User: Which surface of the YolD-like protein does this nanobody cover?

Target: MDMQKSTLSRVEETIRSSYRQIFAIDEPAVEMPQNQVNLFAERALQQHMMVGVTFRNQEHSVVGRFTHQLNASTYLLHDQAKNLDQLVPLAQCTFIQRLD

Starting nanobody: QVQLQESGGGLVAAGGSLRLSCAASGNISSFYYIGWYRQAPGKERELVASIFRDGEINYADSVKGRFTISRDNAKNTVYLAMASLKPEDTAVYYCAAVVNENDSDDYIRGIFRFYWGQGTQVTVSS

Co-folded model of the target and the binder:
Amino acid sequence: MDMQKSTLSRVEETIRSSYRQIFAIDEPAVEMPQNQVNLFAERALQQHMMVGVTFRNQEHSVVGRFTHQLNASTYLLHDQAKNLDQLVPLAQCTFIQRLD
Amino acid sequence: QVQLQESGGGLVAAGGSLRLSCAASGNISSFYYIGWYRQAPGKERELVASIFRDGEINYADSVKGRFTISRDNAKNTVYLAMASLKPEDTAVYYCAAVVNENDSDDYIRGIFRFYWGQGTQVTVSS
């Protein structure tokens, strides 16, 4: 009885935590300053972070890992689920969040 | 499907010059980006110089004023002219390209692919 309720509560917490992580990528309330975006992108590339990236005037975030820096302000991000590379011009980014 | 082949590396005295070439199997005028990277022993690969399809050129601070990237569309080749070479420029130099796979330059809708060359050794002696 108690074991079954405890198990369901942990499942619900895991699902809720996963949704928060996913949905936080999709709906950032505040823009990051450009210098914070730039510094975070550099760190995310070096540490191989899984990130969510939100672009100006776009509702949906891109999820993946930075793979290459093309210059000071432009990166490539690889989406493993789609097996494709996406350009990330940092000037167009409003929010970058670590997901792992 | 893009293949990149570097050439022009070798041994050179400090203060000397070399010109690296990157021959491509695809049409370089259509590449979104071509870059030169280098990797010294025990270090991570770092960007040295790059040129975008629109002509924007960027250099690492450590090589600015000494290195020049250029492209010759008629020869389908990208060059890295290196002057005033220093021992700390010793590294394997890699050409790299980013190719748009779906004919969309929109960074949201575009599909891009990154290709490495094979590398060419540059050694600068004291």

Advisor: Mostly strands, around target residues His68 to Asn71 and Asn83 to Pro89. Numbering runs sequentially along each chain, without an antibody scheme. Every complex here is a computed model, and every outcome is predicted rather than measured.

User: The first round puts aspartate in place of the binder's Phe114, which touches target His68, Leu70 and Leu76. What happens?

Advisor: Predicted affinity is about level, so the parent sequence stays. Aspartate loses target Leu70 and gains a backbone hydrogen bond to Asp85, whose like charge may offset the gain.

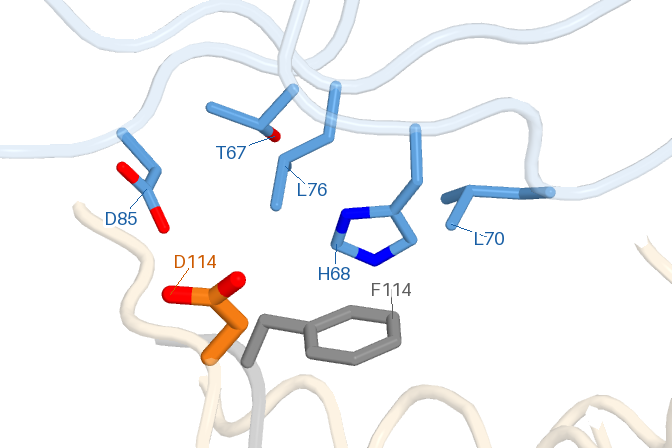
Aspartate (orange) replaces Phe114 (gray), with target His68, Leu70, Leu76 and Asp85 in blue. In every panel, a dashed line is a polar contact in that particular model; the text follows the consensus of the predictions, so the two can differ.

User: What about phenylalanine in place of Tyr33, which hydrogen-bonds to target Leu70's backbone, and lysine in place of Tyr107, which lies against target Phe55, Leu87, Pro89 and Gln92?

Advisor: Predicted affinity decreases sharply. Phe33 loses that bond, and Lys107 keeps only target Leu87. Either loss could be responsible.

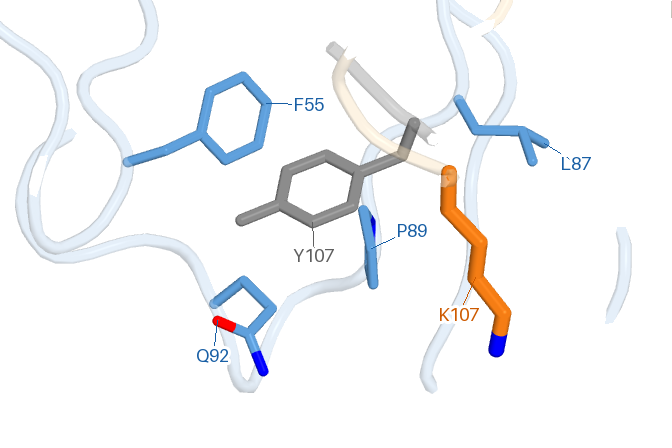
Lysine replaces Tyr107 near target Phe55, Leu87, Pro89 and Gln92.

User: And leucine in place of both Tyr32, which touches target Leu87, and Ser50, which hydrogen-bonds to target Leu70's backbone?

Advisor: This variant is predicted to bind far worse, and its placement is uncertain. A lost ring or crowding at binder position 50 might explain it.

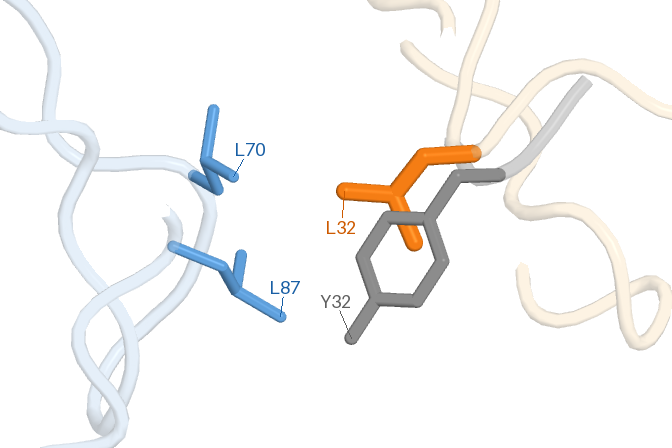
Leucine replaces Tyr32 near target Leu70 and Leu87.

User: Binder Phe112 pairs backbones with target Asp85 and touches Leu87. How does tyrosine fare in its place?

Advisor: Predicted affinity hardly moves, and the swap is dropped. Tyrosine keeps those contacts and adds target Gln86, but binder Tyr107 loses its backbone bond there, perhaps an even trade.

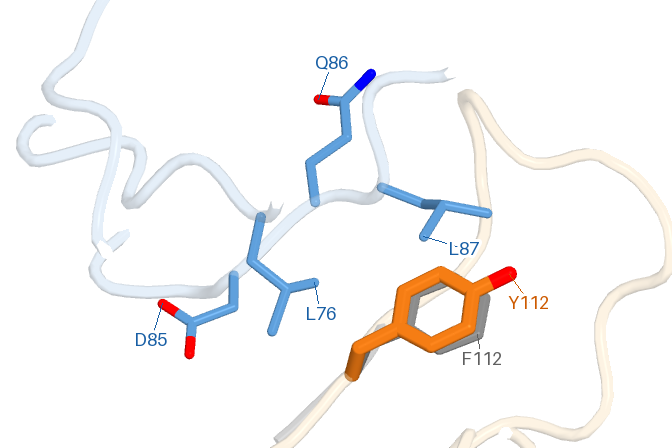
Tyrosine replaces Phe112 beside target Asp85, Gln86 and Leu87.

User: What of tryptophan in place of Tyr33, on target Leu70, with threonine in place of Ile111, on target Leu84?

Advisor: The modelled interface improves, making this the parent sequence. Both positions keep their contacts. Binder Tyr32 reaches target Leu70 and binder Arg113 bonds to target Asn83's backbone, while binder Tyr37 and Ser50 lose hydrogen bonds. The fit may be better overall, but neither swap can be credited alone.

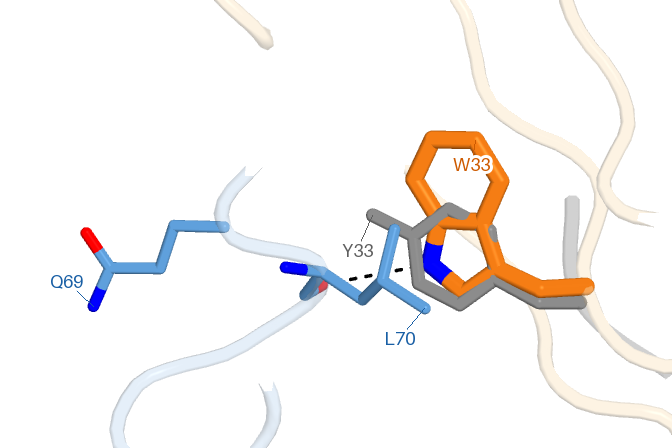
Tryptophan replaces Tyr33 beside target Gln69 and Leu70.

User: And leucine in place of Phe52, which rests on target Leu70 and Asn71?

Advisor: Predicted affinity decreases. Leucine only grazes target Asn71, which also loses its hydrogen bond with binder Glu56. The broader ring probably covers this patch better.

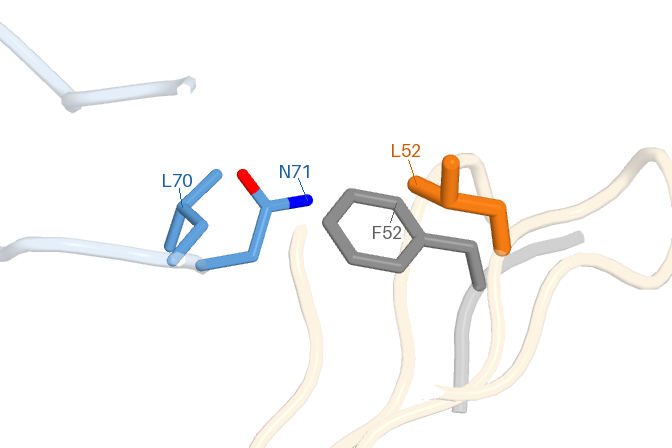
Leucine replaces Phe52 near target Leu70 and Asn71.

User: Binder Phe114 now touches target His68 and Leu76, with a backbone bond to Asp85. What does aspartate in its place do this round?

Advisor: Predicted affinity increases, and the swap joins the parent sequence. Aspartate hydrogen-bonds to target His68 and keeps the backbone bond, despite the nearby like charge. Unlike before, the ring has no contact with target Leu70 to surrender, which may make the exchange cheaper.

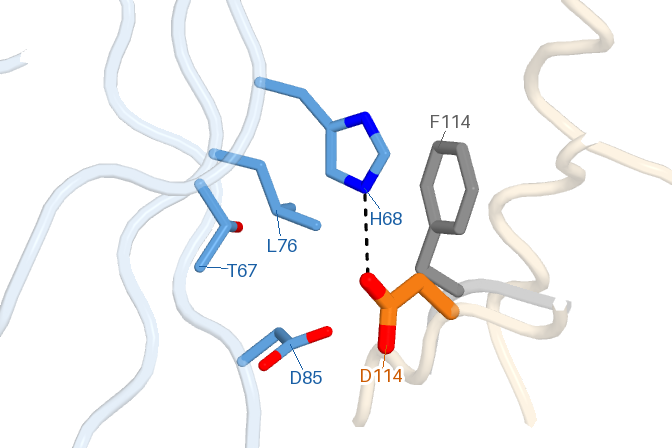
Aspartate replaces Phe114 among target His68, Leu76 and Asp85.

User: What about tyrosine in place of Arg109, which has no lasting target contact?

Advisor: The design is predicted to bind much worse. Tyrosine finds no steady partner either, and binder Tyr107 gains a hydrogen bond to target Gln92, so the contacts don't explain the drop.

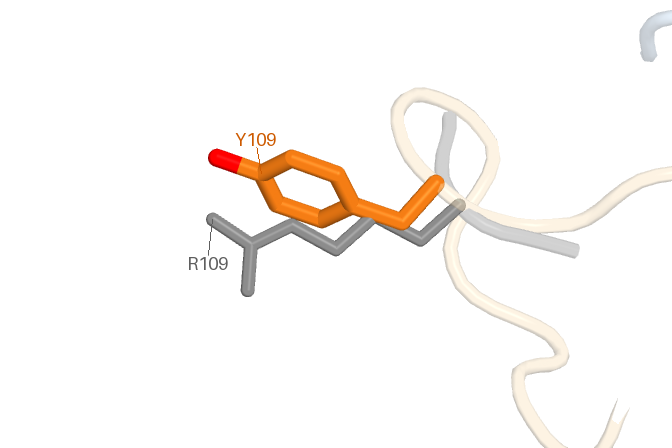
Tyrosine replaces Arg109, with no target residue close enough to draw.

User: Suppose serine goes in place of Phe52, on target Leu70 and Asn71, and histidine in place of Phe112, on target Asp85 and Leu87?

Advisor: The modelled interface deteriorates badly, leaving no reliable arrangement. Losing two hydrophobic rings probably removes too much packing.

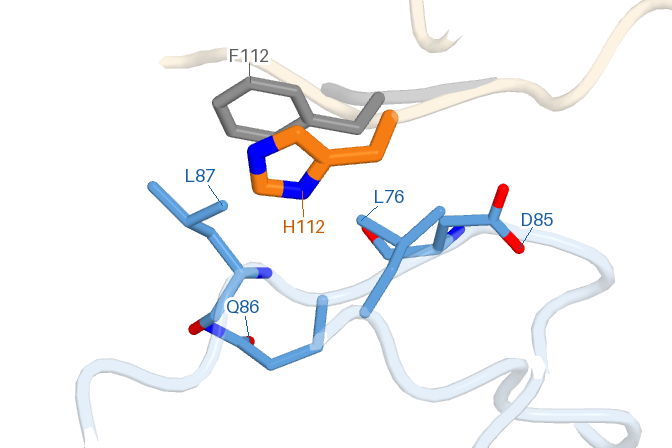
Histidine replaces Phe112 near target Asp85 and Leu87, overlaid on the parent's pose.

User: And asparagine in place of Ala96, which just brushes target His68?

Advisor: Predicted affinity decreases steeply. Asparagine hydrogen-bonds to target His68, but binder Tyr37 loses its own bond there, and binder Tyr32 leaves target Leu70. The larger side chain may displace useful neighbours.

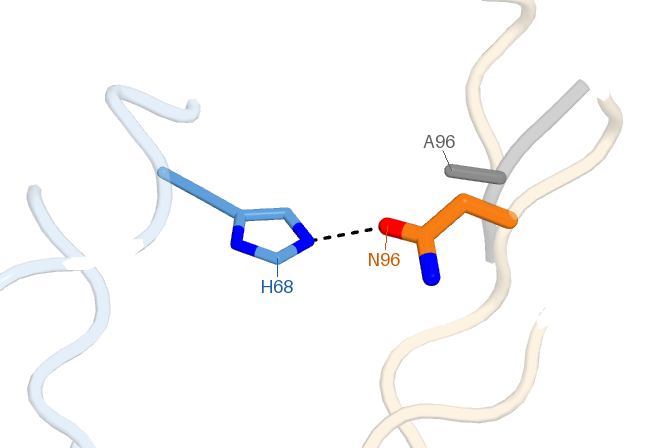
Asparagine replaces Ala96 beside target His68.

User: How about threonine in place of Ile108, which touches target Gln58, with asparagine in place of Asp114, which bonds to target His68?

Advisor: The pair is predicted to bind far worse. Thr108 adds target Phe55. Asn114 removes the like charge beside target Asp85 but loses the His68 bond, and contacts with target Leu70, Asn83 and Leu84 thin out elsewhere. Those losses plausibly outweigh the relief.

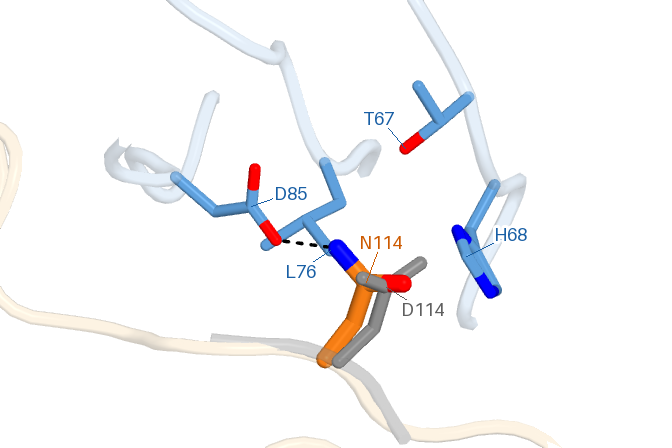
Asparagine replaces Asp114 near target His68 and Asp85.

User: What follows from lysine in place of Trp33, on target Leu70, and glutamine in place of Glu56, which bonds to target Asn71?

Advisor: The modelled interface deteriorates severely, with no dependable placement. Lysine may cover a leucine poorly, though the swaps cannot be separated.

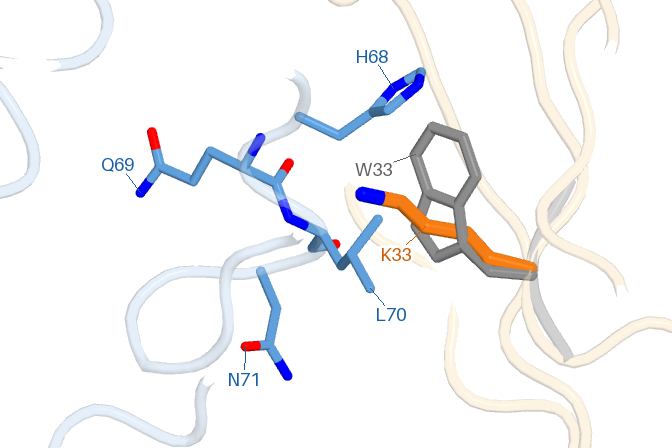
Lysine replaces Trp33 near target His68 to Asn71, overlaid on the parent's pose.

User: And aspartate in place of Phe52, the ring on target Leu70 and Asn71?

Advisor: Predicted affinity decreases greatly. Aspartate bonds to target Asn71 while binder Glu56 stops doing so. As with leucine, uncovering target Leu70 is a likely cost.

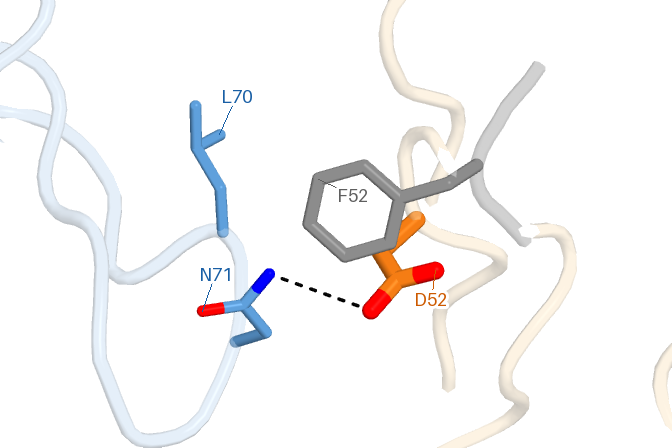
Aspartate replaces Phe52 beside target Leu70 and Asn71.

User: This round pairs tyrosine in place of Arg109, still without a steady partner, with histidine in place of Arg113, which bonds to target Asn83's backbone and touches Leu84. What results?

Advisor: It is predicted to bind better, and both swaps enter the parent sequence. His113 keeps arginine's contacts and Tyr109 gains none, so the contacts offer no explanation. Since Tyr109 alone fares badly, histidine appears to make the difference, at least in this pairing.

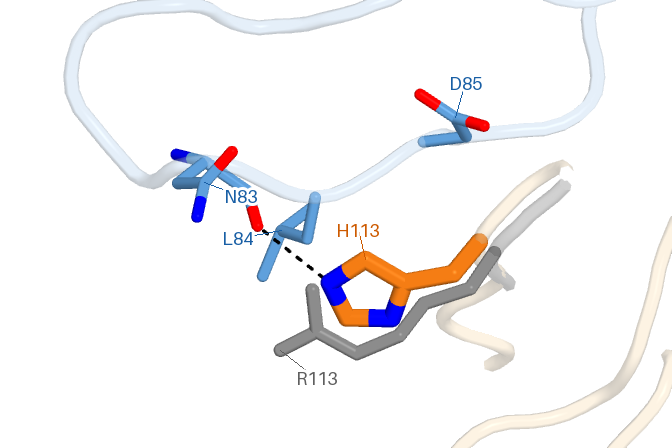
Histidine replaces Arg113 beside target Asn83, Leu84 and Asp85.

User: What about glutamate in place of Phe112, which lies on target Asp85 and Leu87?

Advisor: Predicted affinity decreases drastically, and the model settles on no clear complex. Glutamate probably sacrifices packing while repelling target Asp85.

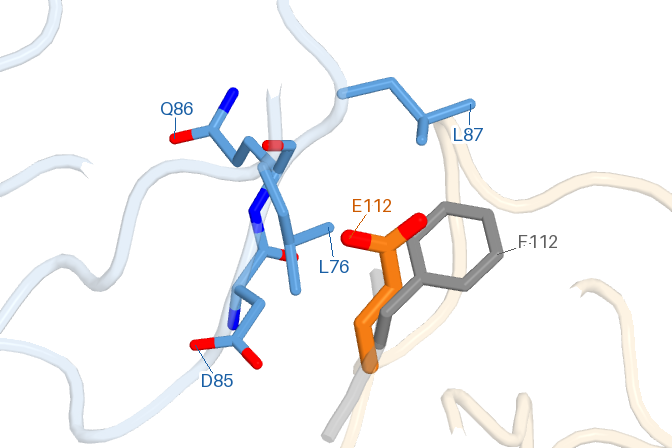
Glutamate replaces Phe112 near target Asp85 and Leu87, overlaid on the parent's pose.

User: And tryptophan in place of Phe52, on target Leu70 and Asn71, plus threonine in place of Tyr107, on target Phe55, Leu87, Pro89 and Gln92?

Advisor: The modelled interface deteriorates greatly. Trp52 keeps its contacts and adds target Thr74, whereas Thr107 scarcely reaches target Leu87. That lost packing is the likelier cause, though it isn't isolated.

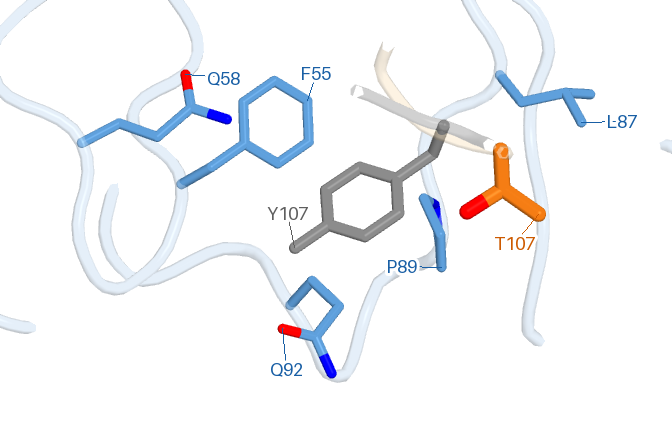
Threonine replaces Tyr107 near target Phe55, Leu87, Pro89 and Gln92.

User: How does leucine alone do in place of Tyr107, which covers that patch and hydrogen-bonds to target Gln92?

Advisor: It is predicted to bind much worse. Leucine retains only target Leu87, the binder shifts, and its His113 leaves target Asn83 and Leu84. Hydrophobicity apparently cannot substitute for tyrosine's reach.

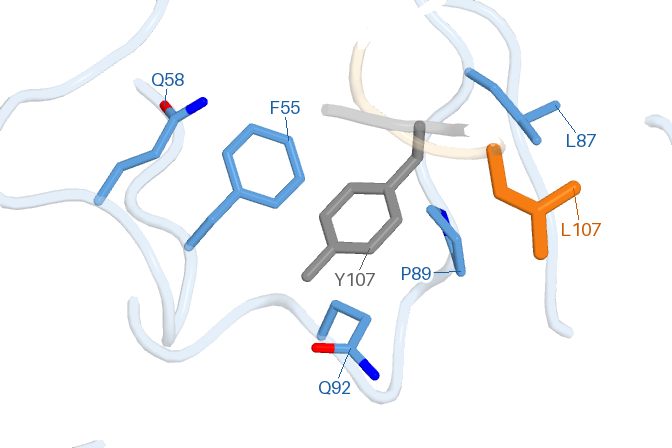
Leucine replaces Tyr107 near target Phe55, Leu87, Pro89 and Gln92.

User: Which design is best overall?

Advisor: The parent sequence carrying Trp33, Tyr109, Thr111, His113 and Asp114, which is predicted to bind far better than the start: QVQLQESGGGLVAAGGSLRLSCAASGNISSFYWIGWYRQAPGKERELVASIFRDGEINYADSVKGRFTISRDNAKNTVYLAMASLKPEDTAVYYCAAVVNENDSDDYIYGTFHDYWGQGTQVTVSS

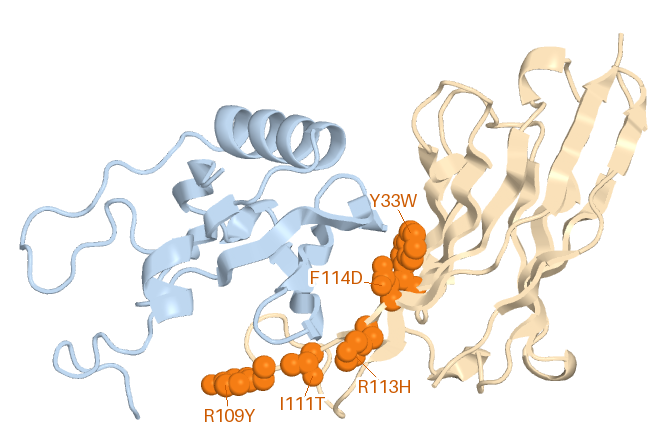
The final complex shows the target in pale blue, the binder in pale orange and the changed side chains as orange spheres.

User: So what does this target want from a binder?

Advisor: The predictions favor aromatic side chains over its hydrophobic strand residues: binder Trp33 and Phe52 on target Leu70, binder Tyr107 across target Phe55, Leu87 and Pro89, and phenylalanine or tyrosine at binder position 112 on target Leu87. Hydrogen bonds surround that packing, from binder Glu56 to target Asn71, from binder His113 to target Asn83, and from the binder's backbone to target Asp85.

Some preferences depend on context. Binder Asp114, facing target His68, helps once Trp33 and Thr111 are present, and binder Tyr109 is favored only alongside His113. The models argue against smaller or charged replacements for the binder's rings at 52, 107 and 112, and against asparagine at 96, even when a new hydrogen bond appears.